# Mutating a minibinder against a bacterial HD domain-containing protein

The target is an HD domain-containing protein from bacteria.

Target sequence: MDPMTLIPDSRLAAAATELVRDTTSDLVYHHSRRVHLFGALRGRALGLAFDPELLYVGAMFHDLGLGEKHRTSGRRFEVDGAEEAAAFLRAQGADEDAVRRVWTAIALHTTPGIPAFMEPEVALVTAGVEYDVLGIGYDDPTAVTPEDRAAIVAAHPRPDFKRRILAAFTEGIAPRPDTTFGNVKADVLRHFVPGFTAGDFVTTIRESSWPE

Starting minibinder: SPEDFPEFIEDPERARRFLEQIARARPEAGKDPNSPYVRWLRALIEYYRERGDEEAARMVEEFLRRLLSQ

Every structure and binding effect described here is a computer prediction, not a measurement.

## The binder's N-terminal loop and helix 1

The first step, F5→H/E7→L, ranks lower than its parent, the starting design. In the parent, binder F5 only grazes target F192, while binder E7 lies against target R163 and R164 and forms a salt bridge with R164. Leucine cannot keep that charge pairing, which may contribute, but the variant has no reliably predicted binding mode to inspect.

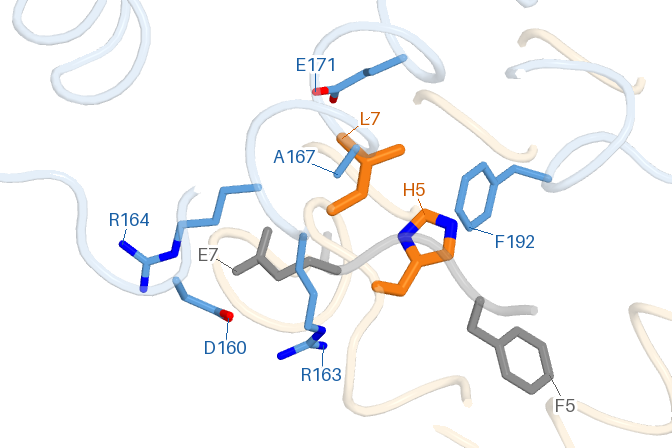
E7→L/F5→H laid onto the parent's pose near target R163, R164, A167 and F192, with old side chains gray, new ones orange and target residues blue. The close-ups each come from a single predicted structure, whose polar contacts are dashed; the description keeps to bonds found in a majority of the models.

E7→Y/W40→Q is computed to be strongly unfavorable. It again removes the acid beside the target's arginines, and it replaces the helix 3 tryptophan that rests on target P194. Aromatic faces pack well against proline rings, and glutamine is a poor substitute. The complex is too uncertain to show which loss matters more.

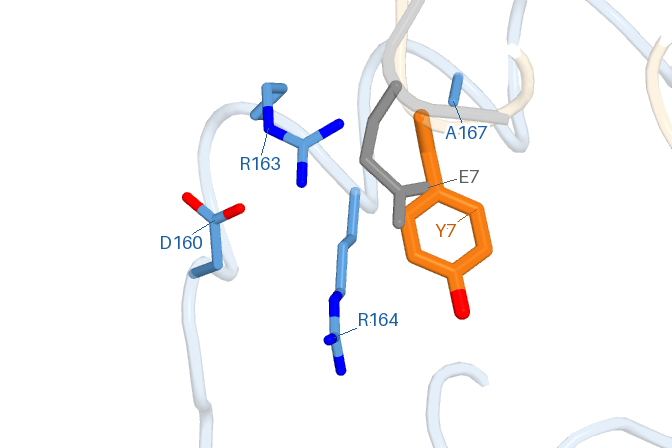
E7→Y near target D160, R163, R164 and A167.

F8→V/E10→T also ranks far lower, with no dependable pose. In the parent, binder F8 covers target A167, T170 and E171, and binder E10 pairs with target R163. Valine has less reach and threonine has no charge. Both also branch at the β-carbon, which tends to destabilize helices, so helix 1 itself may suffer.

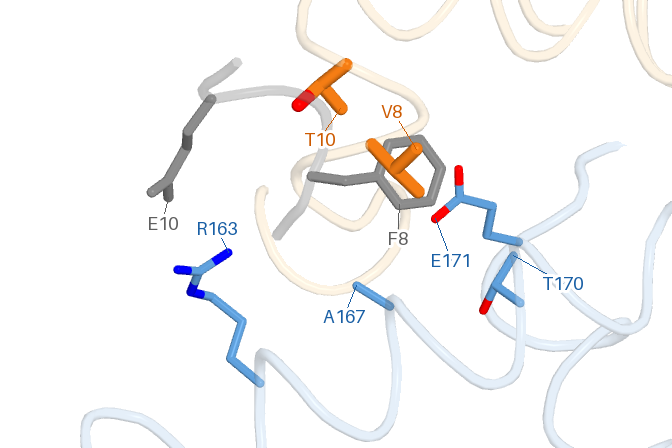
F8→V/E10→T beside target R163, A167, T170 and E171.

## Helices 2 and 3 and the loop between them

The next step, R14→K/P36→A, is computed to be highly unfavorable. The parent's R14, in helix 2, forms a salt bridge with target E171, and its P36, in helix 3, sits on target P194 and G195. Lysine keeps the charge but lacks arginine's broad hydrogen-bonding group, while alanine gives up proline's rigid ring. Either could matter, and no trustworthy pose emerges to decide between them.

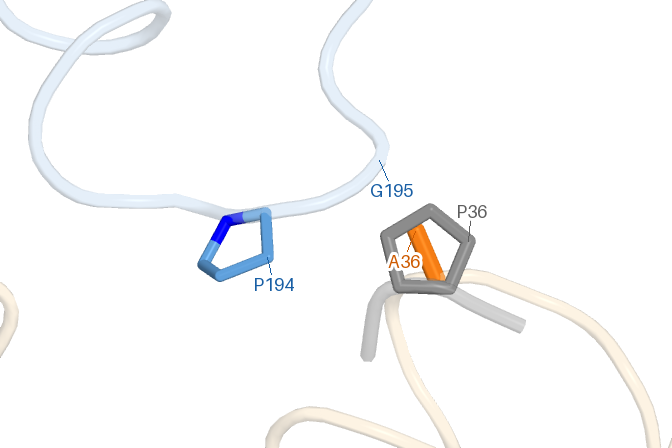
P36→A next to target P194 and G195.

R26→Y/L44→W ranks far higher than the parent. Binder R26, in the loop after helix 2, packed on target P177. Tyrosine keeps that contact, reaches target V193 and hydrogen-bonds to the backbone of target A174. A ring with a polar tip seems well suited to this nonpolar patch with an available backbone group. Position 44, in binder helix 3, has no lasting target contact as either residue, though it could act through the fold.

The binder's N-terminus also shifts. Its E3 gains a backbone hydrogen bond to target R163, and its F5 settles on target A167 and T170. Meanwhile binder P6 leaves target A167 and F192, and binder E7 stops packing on target R163. Both mutations are carried forward.

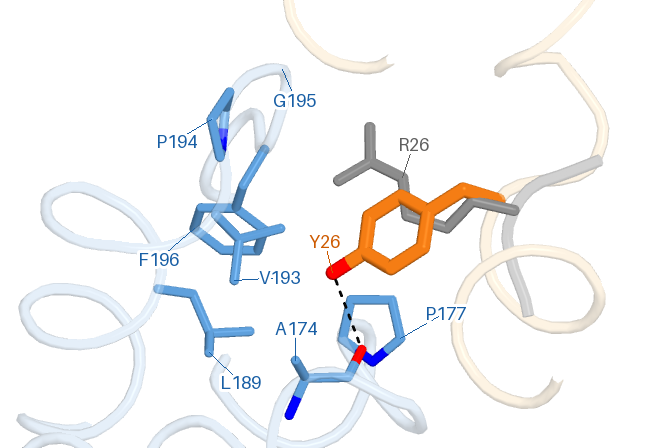
R26→Y among target A174, P177, L189, V193 and F196.

R24→E/A43→E is computed to be about neutral, so the parent stays. Neither position, in binder helices 2 and 3 respectively, touches the target consistently before or after. A hydrogen bond from binder Q21 to target E68 disappears without an evident cost.

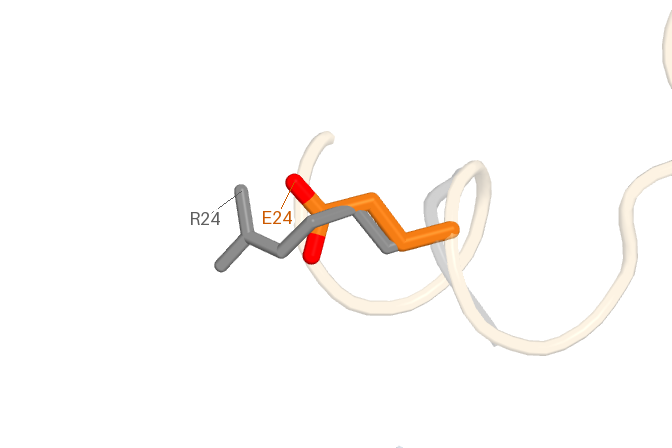
R24→E, with no target residue close enough to draw.

With A15→F/E54→D, the design ranks higher and becomes the new parent. These positions, in binder helices 2 and 4, also make no sustained contact with the target. Elsewhere, binder F5 gains packing on target F192 and binder P36 loses target G195. A subtle change in the fold is possible, but the contacts do not establish why the pair helps.

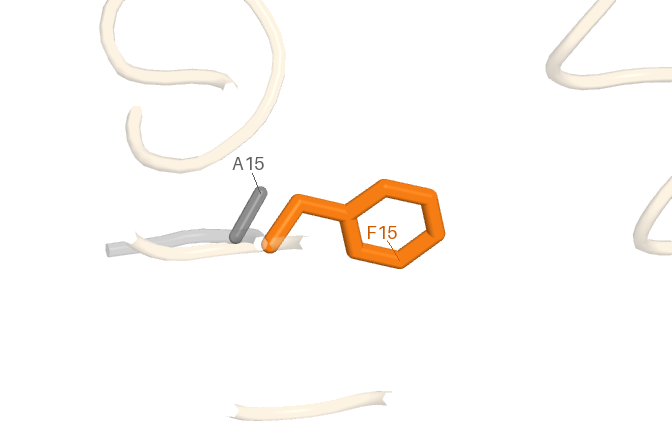
A15→F, with no target residue near enough to be shown.

R14→Q/W40→Y is computed to be very unfavorable, and the binder can no longer be placed with confidence. Glutamine cannot reproduce the salt bridge from binder R14 to target E171. Tyrosine keeps an aromatic ring at the position facing target P194, but a smaller one than tryptophan's. Even these moderate changes appear to be too much in combination.

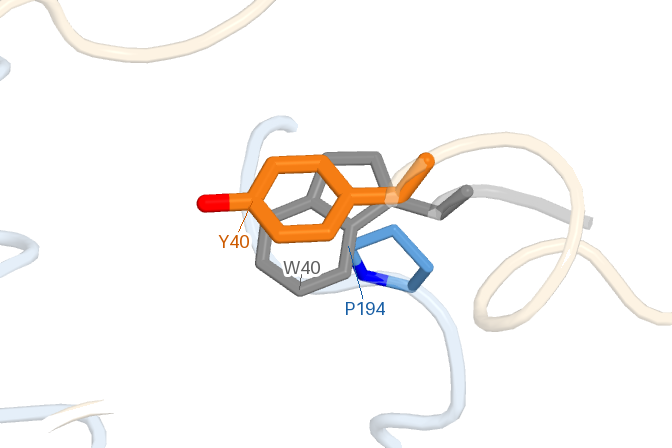
W40→Y beside target P194.

## The face of helix 2 and its neighbors

E7→D/Q21→L is computed to be favorable. Binder Q21, in helix 2, hydrogen-bonded to target E68 and packed on target P175. Leucine gives up the hydrogen bond but packs on both P175 and target R71, whose long aliphatic stem can suit a nonpolar neighbor. Binder I22 loses its own contact with target P175.

At binder position 7, the salt bridge moves from target R163, its partner in this parent, to R164. The shorter acid also lies near the like charge of target E171. The new packing may outweigh that repulsion, although the two mutations are not separated. Both pass into the next parent.

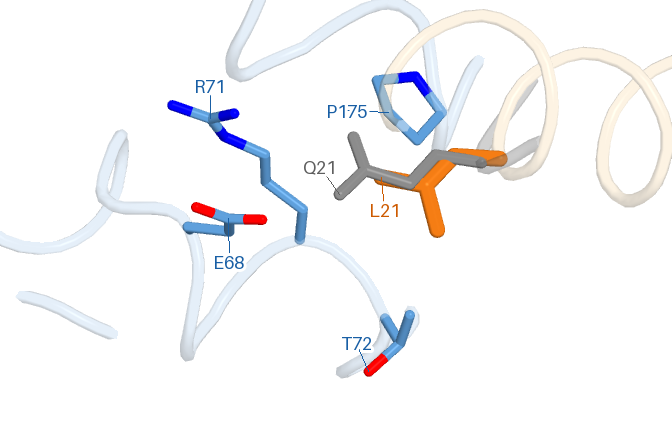
Q21→L near target E68, R71, T72 and P175.

The following step, F18→Y/L21→I, ranks lower. In binder helix 2, Y18 packs on target E171 and A174 just as phenylalanine did, with no new hydrogen bond. Isoleucine keeps target P175 but loses R71, while binder I22 regains P175. Leucine's shape may fit this site better, or the added hydroxyl may carry a cost.

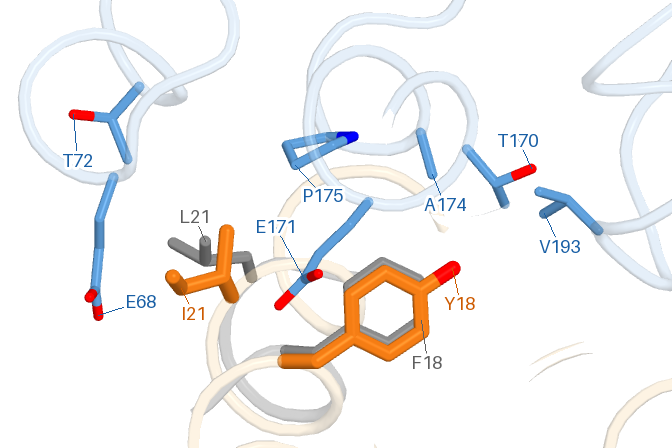
F18→Y/L21→I near target E68, E171, A174 and P175.

A25→Y/Y37→V ranks much lower. Binder A25, at the end of helix 2, fits against target P175 and P177, whereas the larger tyrosine touches only P175, suggesting that space is tight. In helix 3, V37 packs on target P194, which the old tyrosine hardly reached, and binder E10 gains a salt bridge to target R164. Added contacts alone do not guarantee a better design.

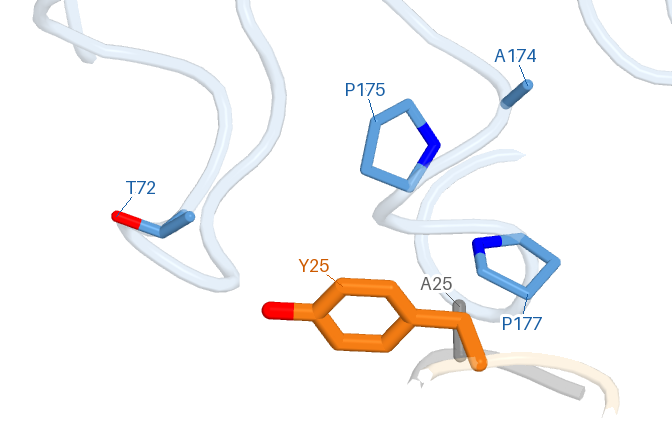
A25→Y beside target T72, A174, P175 and P177.

R17→A/F18→Y is computed to be markedly unfavorable. Alanine removes the salt bridge between helix 2 of the binder and target E68. This time Y18 hydrogen-bonds to the backbone of target E171 and still packs on that residue, but trades target A174 for P175. Binder P36 gains packing on target P194, while binder E3 and L21 lose their links to target R163 and R71, respectively. The drop exceeds that of the earlier F18→Y pair, which suggests, without proving, that R17 matters.

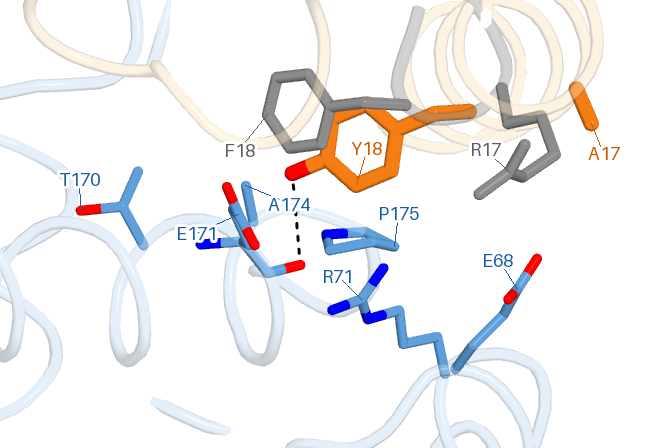
F18→Y/R17→A near target E68, R71, E171, A174 and P175.

## The two ends of the interface

D7→E/Y26→N ranks lower than the parent. Glutamate keeps the salt bridge to target R164 and avoids the close approach to target E171, which looks harmless. Binder Y26, however, was packing on target A174, P177, V193 and F196 and hydrogen-bonding to the A174 backbone. The small, polar asparagine maintains none of this, making it the likelier cause.

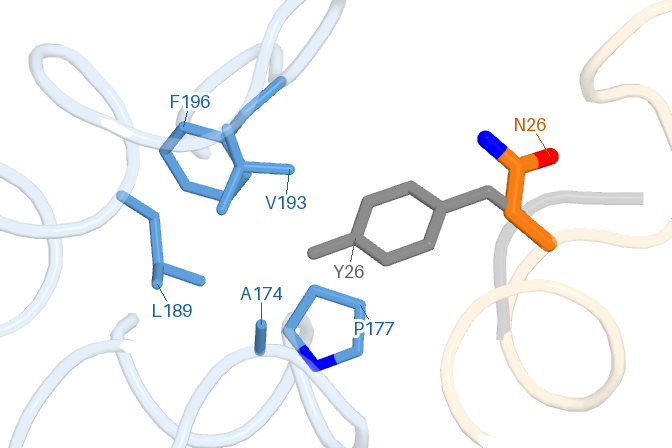
Y26→N near target A174, P177, L189, V193 and F196.

Pairing the same mutation differently, P2→N/Y26→N is computed to be severely unfavorable and yields no reliable complex. Binder P2, in the N-terminal loop, had no persistent target contact, though replacing it may loosen that loop. The second decline with N26 supports a role for the tyrosine, but the contacts do not explain why this one is larger.

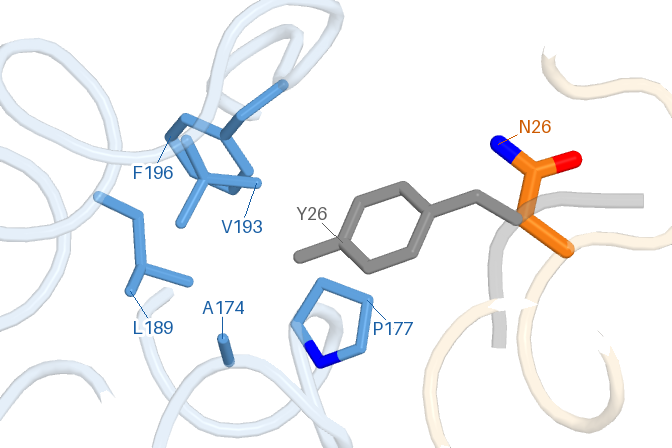
Y26→N laid onto the parent's pose, with target A174, P177, L189, V193 and F196.

F8→Y/R14→H ranks far lower. Binder position 8 packs on target E171 with either ring. H14 packs on and hydrogen-bonds to E171, but the salt bridge is gone, and binder L21 also loses target R71. Histidine is shorter than arginine and mostly uncharged at neutral pH. Since the lysine and glutamine variants also fared badly, the site may need arginine's geometry as well as its charge, although each had a second mutation.

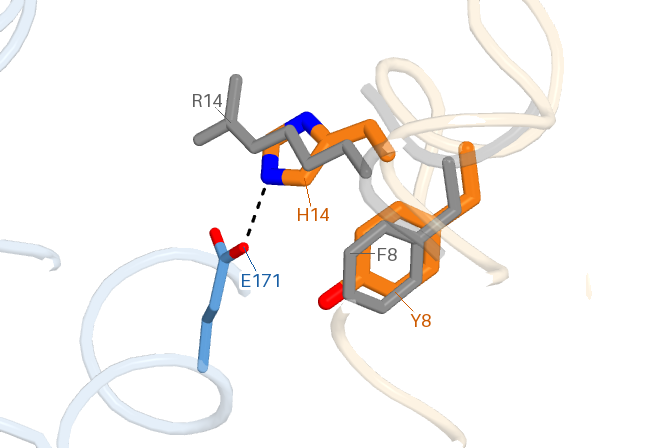
R14→H/F8→Y around target E171.

F5→H/P36→M is computed to be strongly unfavorable. In this parent, binder F5 spreads over target A167, T170 and F192. Histidine keeps A167 and hydrogen-bonds to target E171, but loses the other packing. Binder position 36 only brushes target P194 as either proline or methionine. A polar ring is probably a poor match for the largely nonpolar patch, though losing proline could also disturb helix 3.

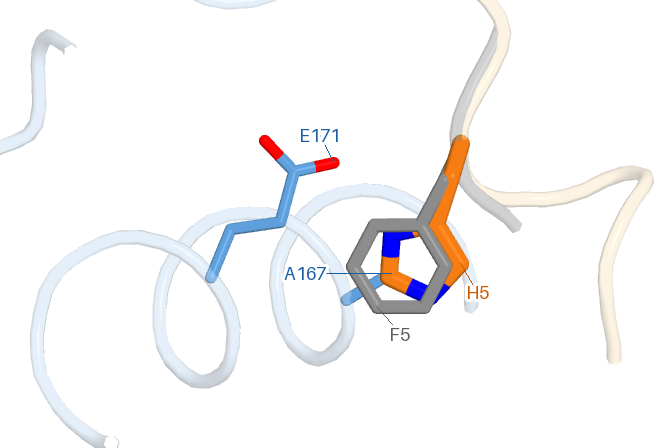
F5→H near target A167 and E171, with the parent binder laid onto the new pose.

## The interface as a whole

The best design carries E7→D/A15→F/Q21→L/R26→Y/L44→W/E54→D. It ranks far higher than the starting design, and its complex is predicted with confidence.

Final minibinder: SPEDFPDFIEDPERFRRFLELIARAYPEAGKDPNSPYVRWLRAWIEYYRERGDDEAARMVEEFLRRLLSQ

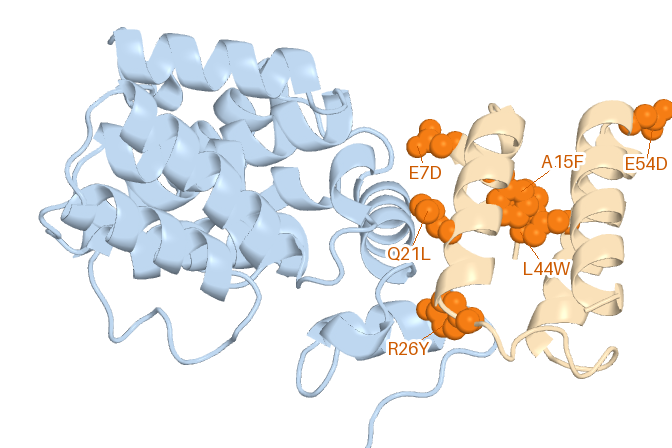
The final complex, with the target pale blue, the binder pale orange and the side chains that differ from the start as orange spheres.

The predictions favor a binder that covers the target's nonpolar patches with well-fitted side chains. Tyrosine at binder position 26 spans target A174, P177, V193 and F196 and bonds to the A174 backbone. Phenylalanines at binder positions 5, 8 and 18 cover the target helix from A167 to A174, with F5 also reaching target F192. Leucine suits position 21 against target R71 and P175, a small residue suits position 25 between target P175 and P177, and tryptophan suits position 40 on target P194.

Around this packing, the predictions favor complementary charges: an acid at binder position 7 for target R164, and arginines at positions 14 and 17 for target E171 and E68.

They disfavor removing those charges, shrinking the aromatic residues, adding bulk at position 25, or making the rings at 5, 8 and 18 more polar, even when a new hydrogen bond results. Because every step changed two residues, each preference for a single position remains an inference.